# Refining a nanobody against a Roseobacteraceae peptidase propeptide and YPEB domain-containing protein

Target, possibly a single domain of the protein: MYFRALAASAFIASPLLADASTRADELLKLIRDNGCQMTTAEADELLPKHNFTMDETRDIARAWAKAGLIEMNDFAGIKLSEKGCQGA

Starting nanobody, numbered sequentially along the chain: EVQLVESGGGLVKPGGSLRLSCAASGFLEDFYASAWFRQAPGKEREFVSAISRKGKIKYADSVKGRFTISRDNAKNSLYLQMNSLRAEDTAVYYCAASDIFIGYGYMDYWGQGTLVTVSS

A model of the two together, with the target as the first chain:
């Protein structure tokens, strides 16, 4: 039962239109799971493990900054804002 | 489009000083971070110094106490004052800036570099 219901819902949406937002959601989850922050050292380890390129990560983070999902953290890497840290 | 142009490199004897400049086509105060990196022949590019949008400064341990980073927002320029130069400071020095800071290896914009040679 679980297999049929989930697959039917996914087939209605065009997967090609969702690819970039899917990657952003994956990165957001990764950082949320890491305590809503990712230091430079953690980024050097975690991003390649999950196949995130530098360009992709910068584009996603830049969009998050415009949406208020990232706080300025000087040189300490990425820190999610309260809005970015909380689930939707 | 952001362009960064370094200048001020040259040949200097050990113990000498040089001041590097980086002219930007965009406003440096609008970047999350502005930084200097260097690369010696056959080595990886390494971090030298950075200044954040809020004015926080960081130095690599190898240059702390000898180098001073500064930013002049009116002239839209980044500077590196290098004192007590040593042979190991010989490298091409790069100016870099980023709209967002993930880490020092993830800077968005880079200059073409200026050569500093410290030799007897």
């Amino acid at each position: 039962m679980y297999f049929r219901a989930l697959a039917a819902s996914a087939f209605i949406a065009s997967p090609l239109l969702a690819d970039a937002s899917t990657r952003a959601d994956e990165l957001l989850k990764l950082i949320r799971d890491n305590g809503c922050q990712m230091t430079t050292a953690e980024a050097d380890e975690l991003l390649p493990k999950h196949n995130f390129t530098m360009d992709e990560t910068r584009d996603i983070a830049r969009a998050w900054a415009k949406a208020g999902l990232i706080e300025m953290n000087d040189f300490a890497g990425i820190k999610l804002s309260e809005k970015g840290c909380q689930g939707a | 489009e952001v362009q960064l142009v370094e200048s001020g490199g040259g040949l200097v004897k050990p113990g000498g000083s040089l001041r590097l400049s980086c002219a930007a086509s965009g406003f440096l105060e609008d970047f999350y971070a502005s930084a200097w990196f260097r690369q010696a022949p056959g080595k990886e590019r390494e971090f030298v110094s950075a200044i954040s949008r809020k004015g926080k400064i960081k130095y690599a341990d190898s240059v702390k106490g000898r180098f001073t980073i500064s930013r002049d927002n009116a002239k839209n320029s980044l500077y590196l004052q290098m004192n007590s130069l040593r042979a190991e400071d010989t490298a091409v020095y790069y100016c870099a800036a980023s709209d967002i800071f993930i880490g020092y290896g993830y800077m968005d914009y880079w200059g073409q570099g200026t050569l500093v040679t410290v030799s007897s």

All structures and outcomes here were computed rather than measured, so real binding may differ.

## Trial 1: Tyr32Leu, Phe101His

Tyr32Leu with Phe101His ranked worse than the starting design. In the binder's CDR1 loop, Tyr32 had rested against target Met72 and Asp74 and hydrogen-bonded to the backbone of Asn73 and Asp74. In CDR3, Phe101 had met target Phe75. The variant could not be placed reliably, perhaps because smaller side chains covered this target loop poorly.

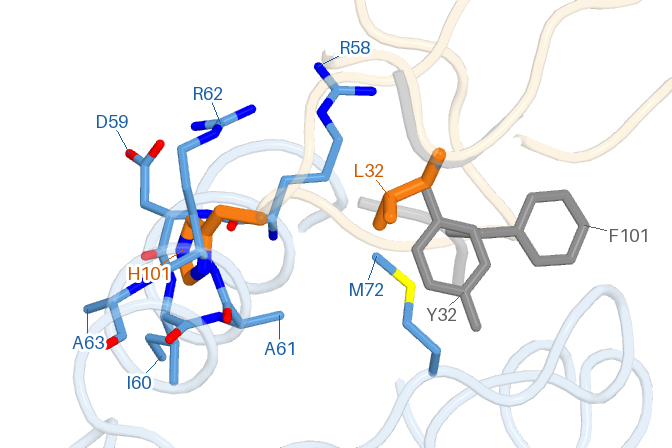
Phe101His and Tyr32Leu overlaid on the earlier pose, with old side chains gray, new ones orange, and target residues including Arg58, Arg62 and Met72 blue. Throughout, dashed lines are the polar contacts of just the one model drawn; the text follows the consensus of the predictions, so the two can differ.

## Trial 2: Tyr32Pro, Lys56Leu, Gly103Glu, Met107Leu

Predicted affinity was lower with Tyr32Pro, Lys56Leu, Gly103Glu and Met107Leu. Binder Lys56, in CDR2, had lain against target Asp74 and Phe75. In CDR3, Gly103 had grazed target Thr40, and the Met107 backbone had hydrogen-bonded to target Arg58. No dependable pose emerged, and losing the binder's Tyr32 ring again was only one possible cause.

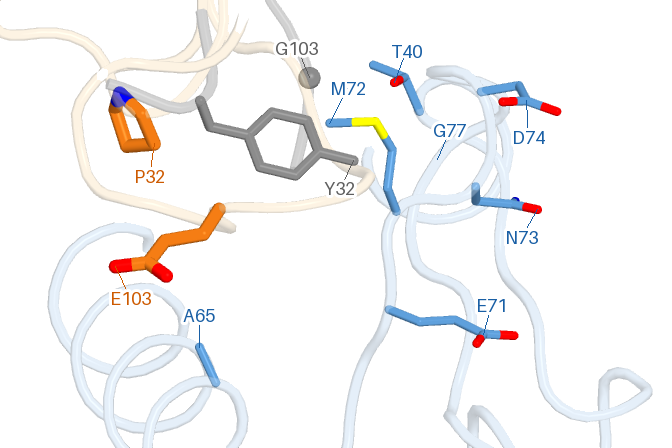
Tyr32Pro and Gly103Glu with target Thr40, Met72, Asn73 and Asp74.

## Trial 3: Ser52Gly, Arg53Tyr, Phe101Arg, Ile102Arg

Together, Ser52Gly, Arg53Tyr, Phe101Arg and Ile102Arg were expected to hurt. Binder Ser52 had hydrogen-bonded to target Asp74, Arg53 had brushed target Met72, and Ile102 had nestled among target Thr57, Arg58 and Ile78. The new contacts were uncertain, but removing a hydroxyl and putting charges at hydrophobic packing sites were both plausible costs.

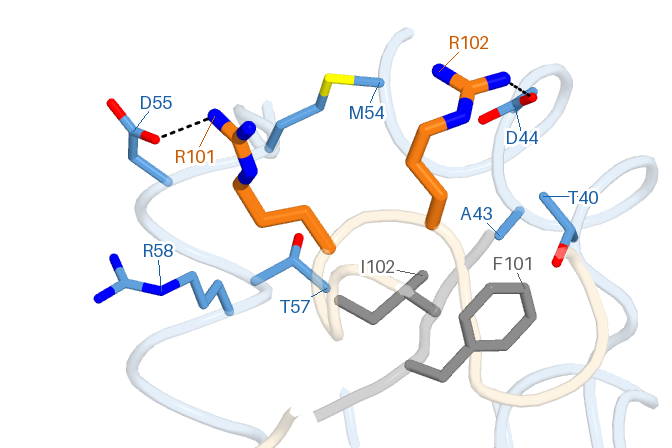
Ile102Arg and Phe101Arg with target Thr40, Met54, Thr57 and Arg58.

## Trial 4: Ala50Val, Lys56Val, Ile102Val, Tyr106Ile

The combination of Ala50Val, Lys56Val, Ile102Val and Tyr106Ile ranked worse, so the start remained the working design. Binder Ala50 and Lys56 had bordered target Phe75, while Tyr106 had leaned on target Met54. The replacements were all hydrophobic, suggesting that shape mattered too, although the model offered no trustworthy arrangement to inspect.

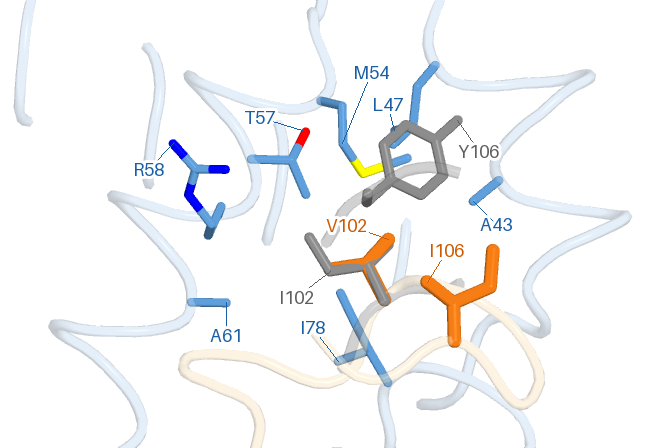
Ile102Val and Tyr106Ile with target Leu47, Met54, Thr57 and Ile78.

## Trial 5: Lys54Arg, Asp99Glu

Lys54Arg and Asp99Glu gave higher predicted affinity, and both entered the working design. In CDR2, Lys54 had only skimmed target Met72 and Asp74, whereas arginine packed against the methionine and formed a salt bridge with the aspartate. In CDR3, Glu99 kept the salt bridge to target Arg62 and added packing against it. Longer side chains of unchanged charge probably reached their partners better, though neither was tested alone.

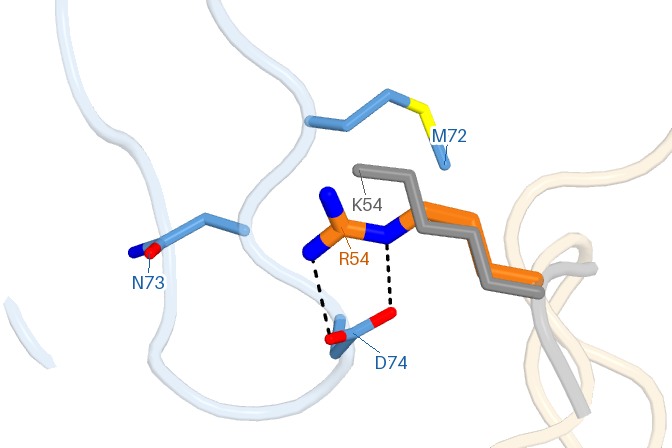
Lys54Arg with target Met72, Asn73 and Asp74.

## Trial 6: Ile57Thr, Phe101Tyr

Ile57Thr with Phe101Tyr ranked worse than the new working design. Both binder positions had touched target Phe75, Ile57 only lightly. Adding hydroxyls raised the polarity beside that ring, but without a reliable pose the cause stayed unclear.

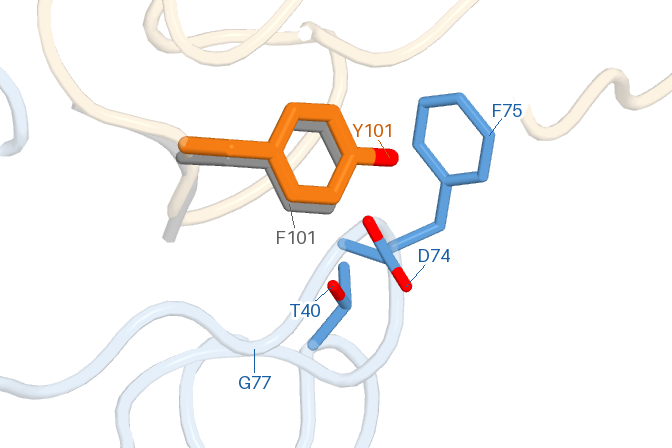
Phe101Tyr with target Thr40, Asp74, Phe75 and Gly77.

## Trial 7: Arg54His, Ile102Thr, Tyr104Phe, Tyr106Val

Predicted affinity was far lower after Arg54His, Ile102Thr, Tyr104Phe and Tyr106Val. Histidine, shorter and mostly neutral, seemed unlikely to preserve the salt bridge to target Asp74. Binder Ile102 had contacted target Thr57 and Ala61, and Tyr106 had covered target Leu47 and Met54. Shrinking both may have weakened that packing, though the new geometry was unresolved.

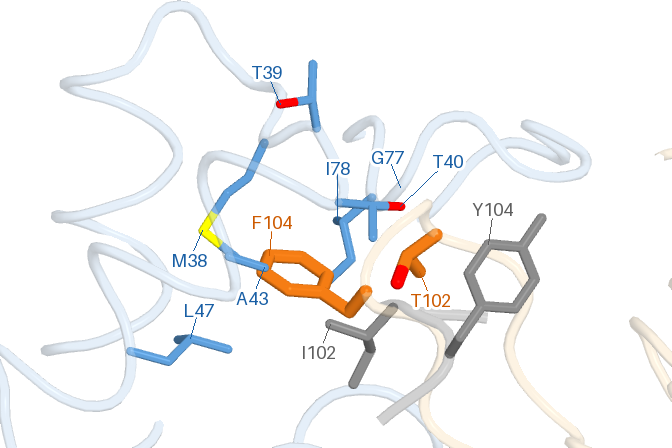
Ile102Thr and Tyr104Phe overlaid on the earlier pose, with target Thr40, Ala43, Leu47 and Ile78.

## Trial 8: Arg54Lys, Ile57Glu, Lys58His, Ile100Arg

The variant carrying Arg54Lys, Ile57Glu, Lys58His and Ile100Arg ranked far worse. It undid the earlier arginine replacement and altered the charges beside target Phe75. Binder Ile100 had sat against target Ala61 and Arg62, where another arginine might be repelled. The complex was too uncertain to separate these explanations.

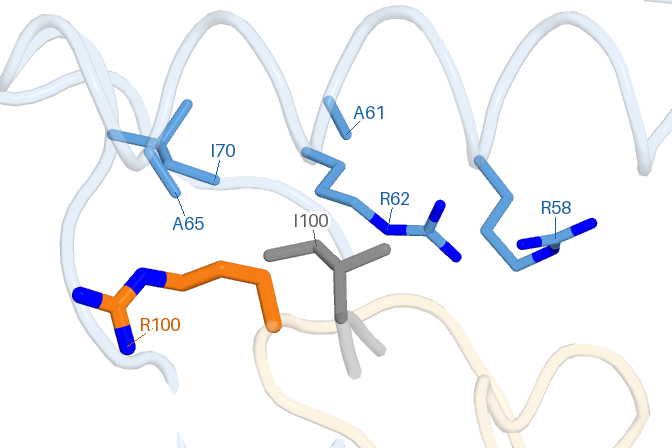
Ile100Arg with target Arg58, Ala61, Arg62 and Ile70.

## Trial 9: Arg53Lys, Phe101Leu

Arg53Lys and Phe101Leu were expected to hurt. Binder Arg53 had pressed against target Met72, and Phe101 against target Phe75. Charge and hydrophobicity were preserved, yet no convincing pose resulted. The flat guanidinium group and aromatic ring may have offered better packing surfaces.

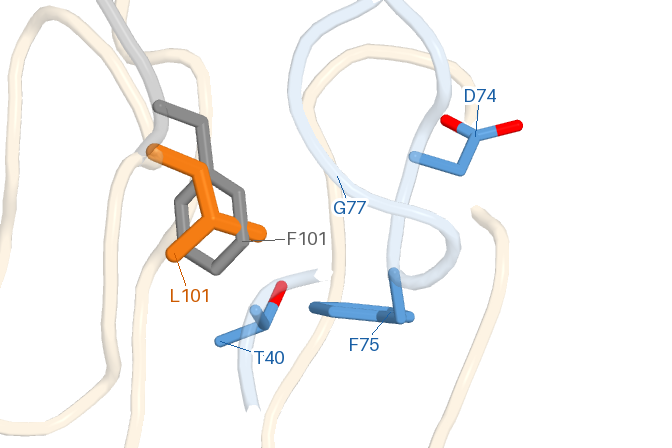
Phe101Leu with target Thr40, Asp74 and Phe75.

## Trial 10: Ile102Arg

On its own, Ile102Arg lowered predicted affinity. The binder's isoleucine had fitted against Thr57 and Ala61 on a target helix, while the arginine variant's placement was doubtful. This isolated replacement suggested that a long, charged side chain suited the site poorly, perhaps because target Arg58 lay nearby.

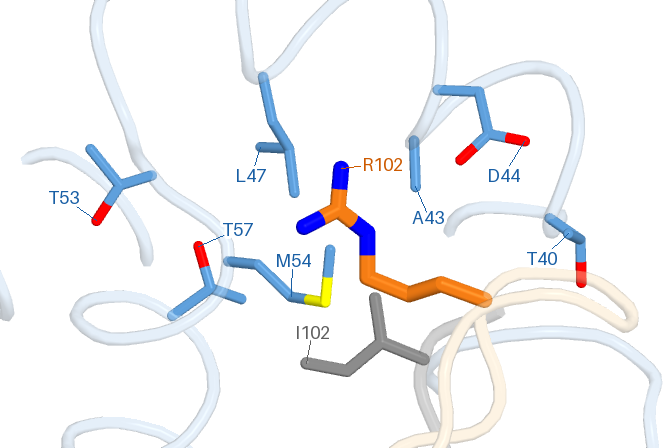
Ile102Arg with target Thr40, Asp44, Met54 and Thr57.

## Trial 11: Ile100Val, Phe101Tyr, Tyr104Pro, Tyr106Trp

Ile100Val, Phe101Tyr, Tyr104Pro and Tyr106Trp left predicted affinity about the same, and the working design stayed unchanged. The binder's larger Trp106 retained target Leu47 and Met54, reached Ala43 and hydrogen-bonded to Asp44. Meanwhile, binder Val100 exchanged target Arg62 for Ile70, and binder Ile102 lost target Thr57. Gains and losses may have cancelled.

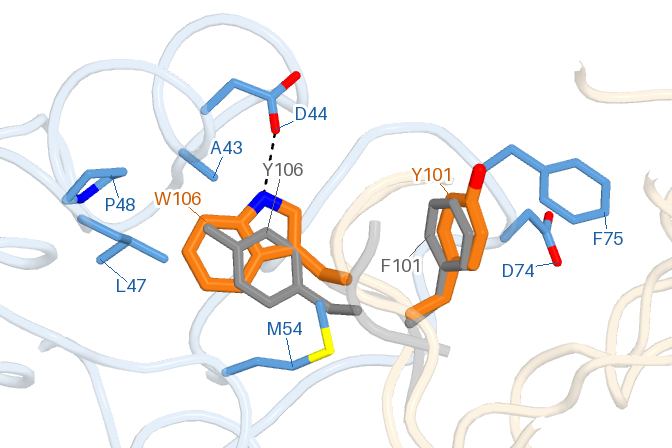
Tyr106Trp and Phe101Tyr with target Ala43, Asp44, Leu47, Met54 and Phe75.

## Trial 12: Ala33Ile, Ile100Val, Met107Phe, Asp108Tyr

With Ala33Ile, Ile100Val, Met107Phe and Asp108Tyr, the variant ranked far better and became the working design. In CDR1, Ile33 packed against target Phe75, which alanine had scarcely reached. Binder Val100 met target Ala61 and Ile78, while Phe107 remained marginal beside target Arg58.

Binder Tyr108 gave up the aspartate's salt bridges to target Arg58 and Arg62 and lay against both instead. Elsewhere, binder Phe101 gained a backbone-to-backbone hydrogen bond with target Ile78, and Tyr109 hydrogen-bonded to target Arg62. Aromatic rings pair well with arginine, which may have contributed, but the gain belonged to the whole set.

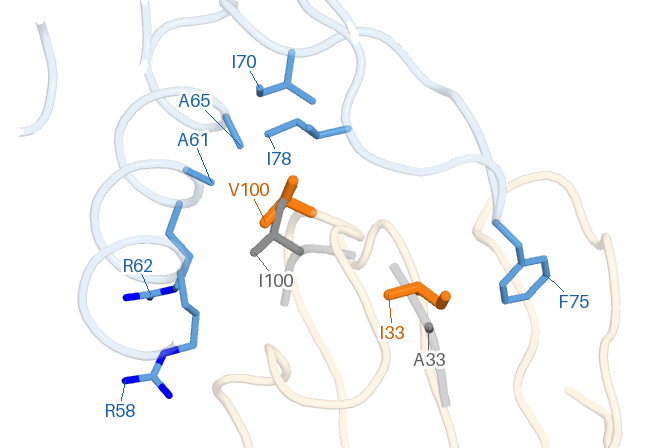
Ile100Val and Ala33Ile with target Ala61, Arg62, Phe75 and Ile78.

## Trial 13: Ile57Thr, Ser98Asn, Phe101Tyr, Tyr104Pro

Ile57Thr, Ser98Asn, Phe101Tyr and Tyr104Pro were expected to help, and all were carried forward. Binder Asn98 reached target Arg62, whereas serine had lacked a steady contact. Binder Tyr101 stayed against target Phe75 but lost the backbone bond to Ile78, and binder Thr57 and Pro104 made only glancing contacts. Binder Tyr32 and Arg54 gained hydrogen bonds to the target backbone at Ile70 and Met72, respectively.

Ile57Thr and Phe101Tyr had ranked worse as a pair in trial 6, so their effect apparently depended on, or was outweighed by, the other replacements.

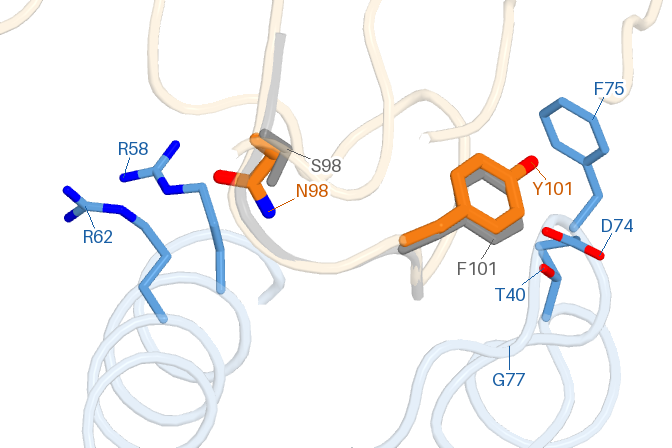
Phe101Tyr and Ser98Asn with target Arg58, Arg62 and Phe75.

## Trial 14: Glu29Phe

Predicted affinity was higher with Glu29Phe, which joined the working design. Neither side chain at this CDR1 position touched the target consistently. Nearby, binder Tyr32 lost contacts with target Ile70 and Met72, and Ile33 lost its packing against target Phe75. The contacts did not explain the improvement.

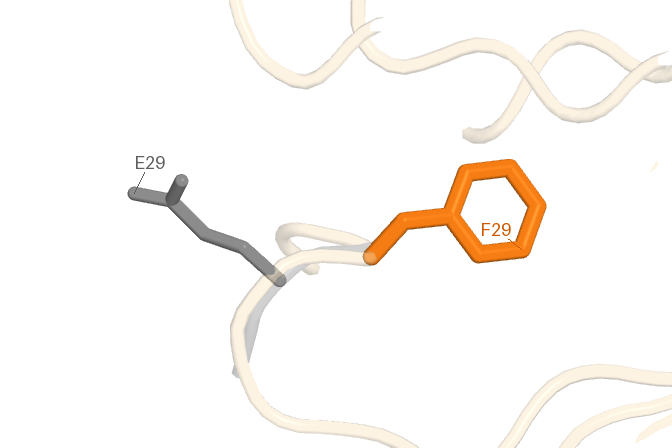
Glu29Phe, with no target residue close enough to be drawn.

## Trial 15: Lys56Val, Lys58Glu, Gly105Asp, Tyr108Asp

Lys56Val, Lys58Glu, Gly105Asp and Tyr108Asp together ranked far worse. Binder Asp108 restored the salt bridges to target Arg58 and Arg62, but binder Asn98 and Tyr109 stopped packing against Arg62. Binder Val56 and Glu58 both touched target Phe75, and Asp105 met target Met54. Placing carboxylates against hydrophobic side chains and losing packing may have cost more than the salt bridges returned.

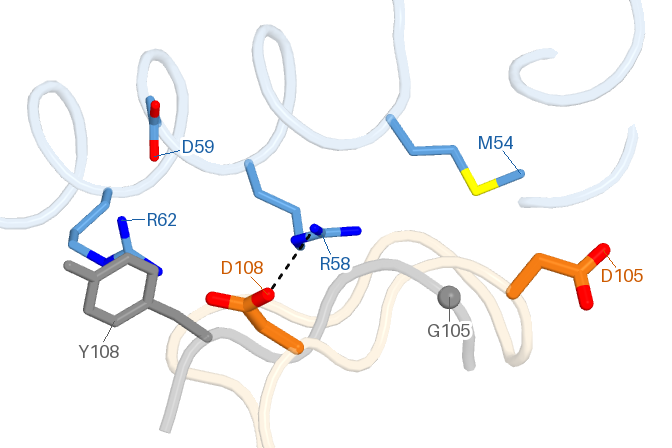
Tyr108Asp and Gly105Asp with target Met54, Arg58, Asp59 and Arg62.

## Trial 16: Arg53Ser, Lys58Glu, Ile102Leu, Tyr108Asp

Arg53Ser, Lys58Glu, Ile102Leu and Tyr108Asp were expected to hurt greatly and were not kept. Binder Leu102 retained target Ile78 but lost Thr57 and the backbone hydrogen bond to Thr40. Binder Tyr106 also lost target Leu47 and Thr57, so the altered branching may have disturbed CDR3. The salt bridges from binder Asp108 again returned as Asn98 lost target Arg62. Because Tyr108Asp came with Lys58Glu both times, their effects could not be separated.

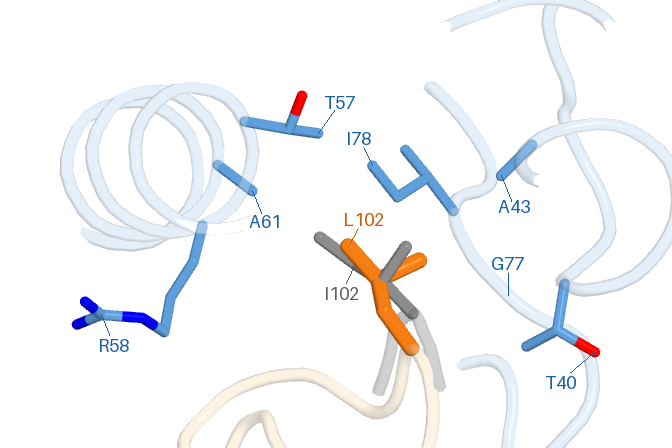
Ile102Leu with target Thr40, Thr57, Arg58 and Ile78.

## The resulting design

The best design came from trial 14 and ranked far better than the start. It carried Glu29Phe, Ala33Ile, Lys54Arg, Ile57Thr, Ser98Asn, Asp99Glu, Ile100Val, Phe101Tyr, Tyr104Pro, Met107Phe and Asp108Tyr, and its interface was predicted with confidence.

Final sequence: EVQLVESGGGLVKPGGSLRLSCAASGFLFDFYISAWFRQAPGKEREFVSAISRRGKTKYADSVKGRFTISRDNAKNSLYLQMNSLRAEDTAVYYCAANEVYIGPGYFYYWGQGTLVTVSS

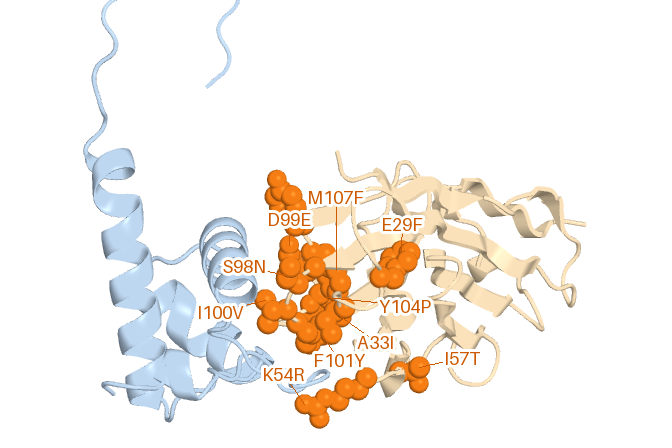
The whole final complex, with the target pale blue, the binder pale orange and side chains that differ from the start as orange spheres.

## What this target wants from a binder

At the target loop from Met72 to Phe75, the predictions favored surrounding Phe75 with an aromatic residue at binder position 101, alongside Ala50, Ser52 and Lys58. Binder Ser52 also supplied a hydrogen bond to target Asp74, and arginines at binder positions 53 and 54 covered target Met72.

At target Arg58 and Arg62, they favored a mixture of charge and packing: a salt bridge from binder Glu99, supported by Asn98, Tyr108 and Tyr109. The neighboring hydrophobic surface suited compact, branched Val100 and Ile102 on the binder, with a large aromatic at position 106 over target Leu47 and Met54. Binder Phe29 was favored without an evident contact.

The clearest replacement to avoid was arginine at binder position 102. Evidence from combined replacements also argued against shrinking binder position 106, putting anything tested other than phenylalanine or tyrosine at 101, placing acidic residues beside target Phe75, and trading binder Tyr108 for extra salt bridges.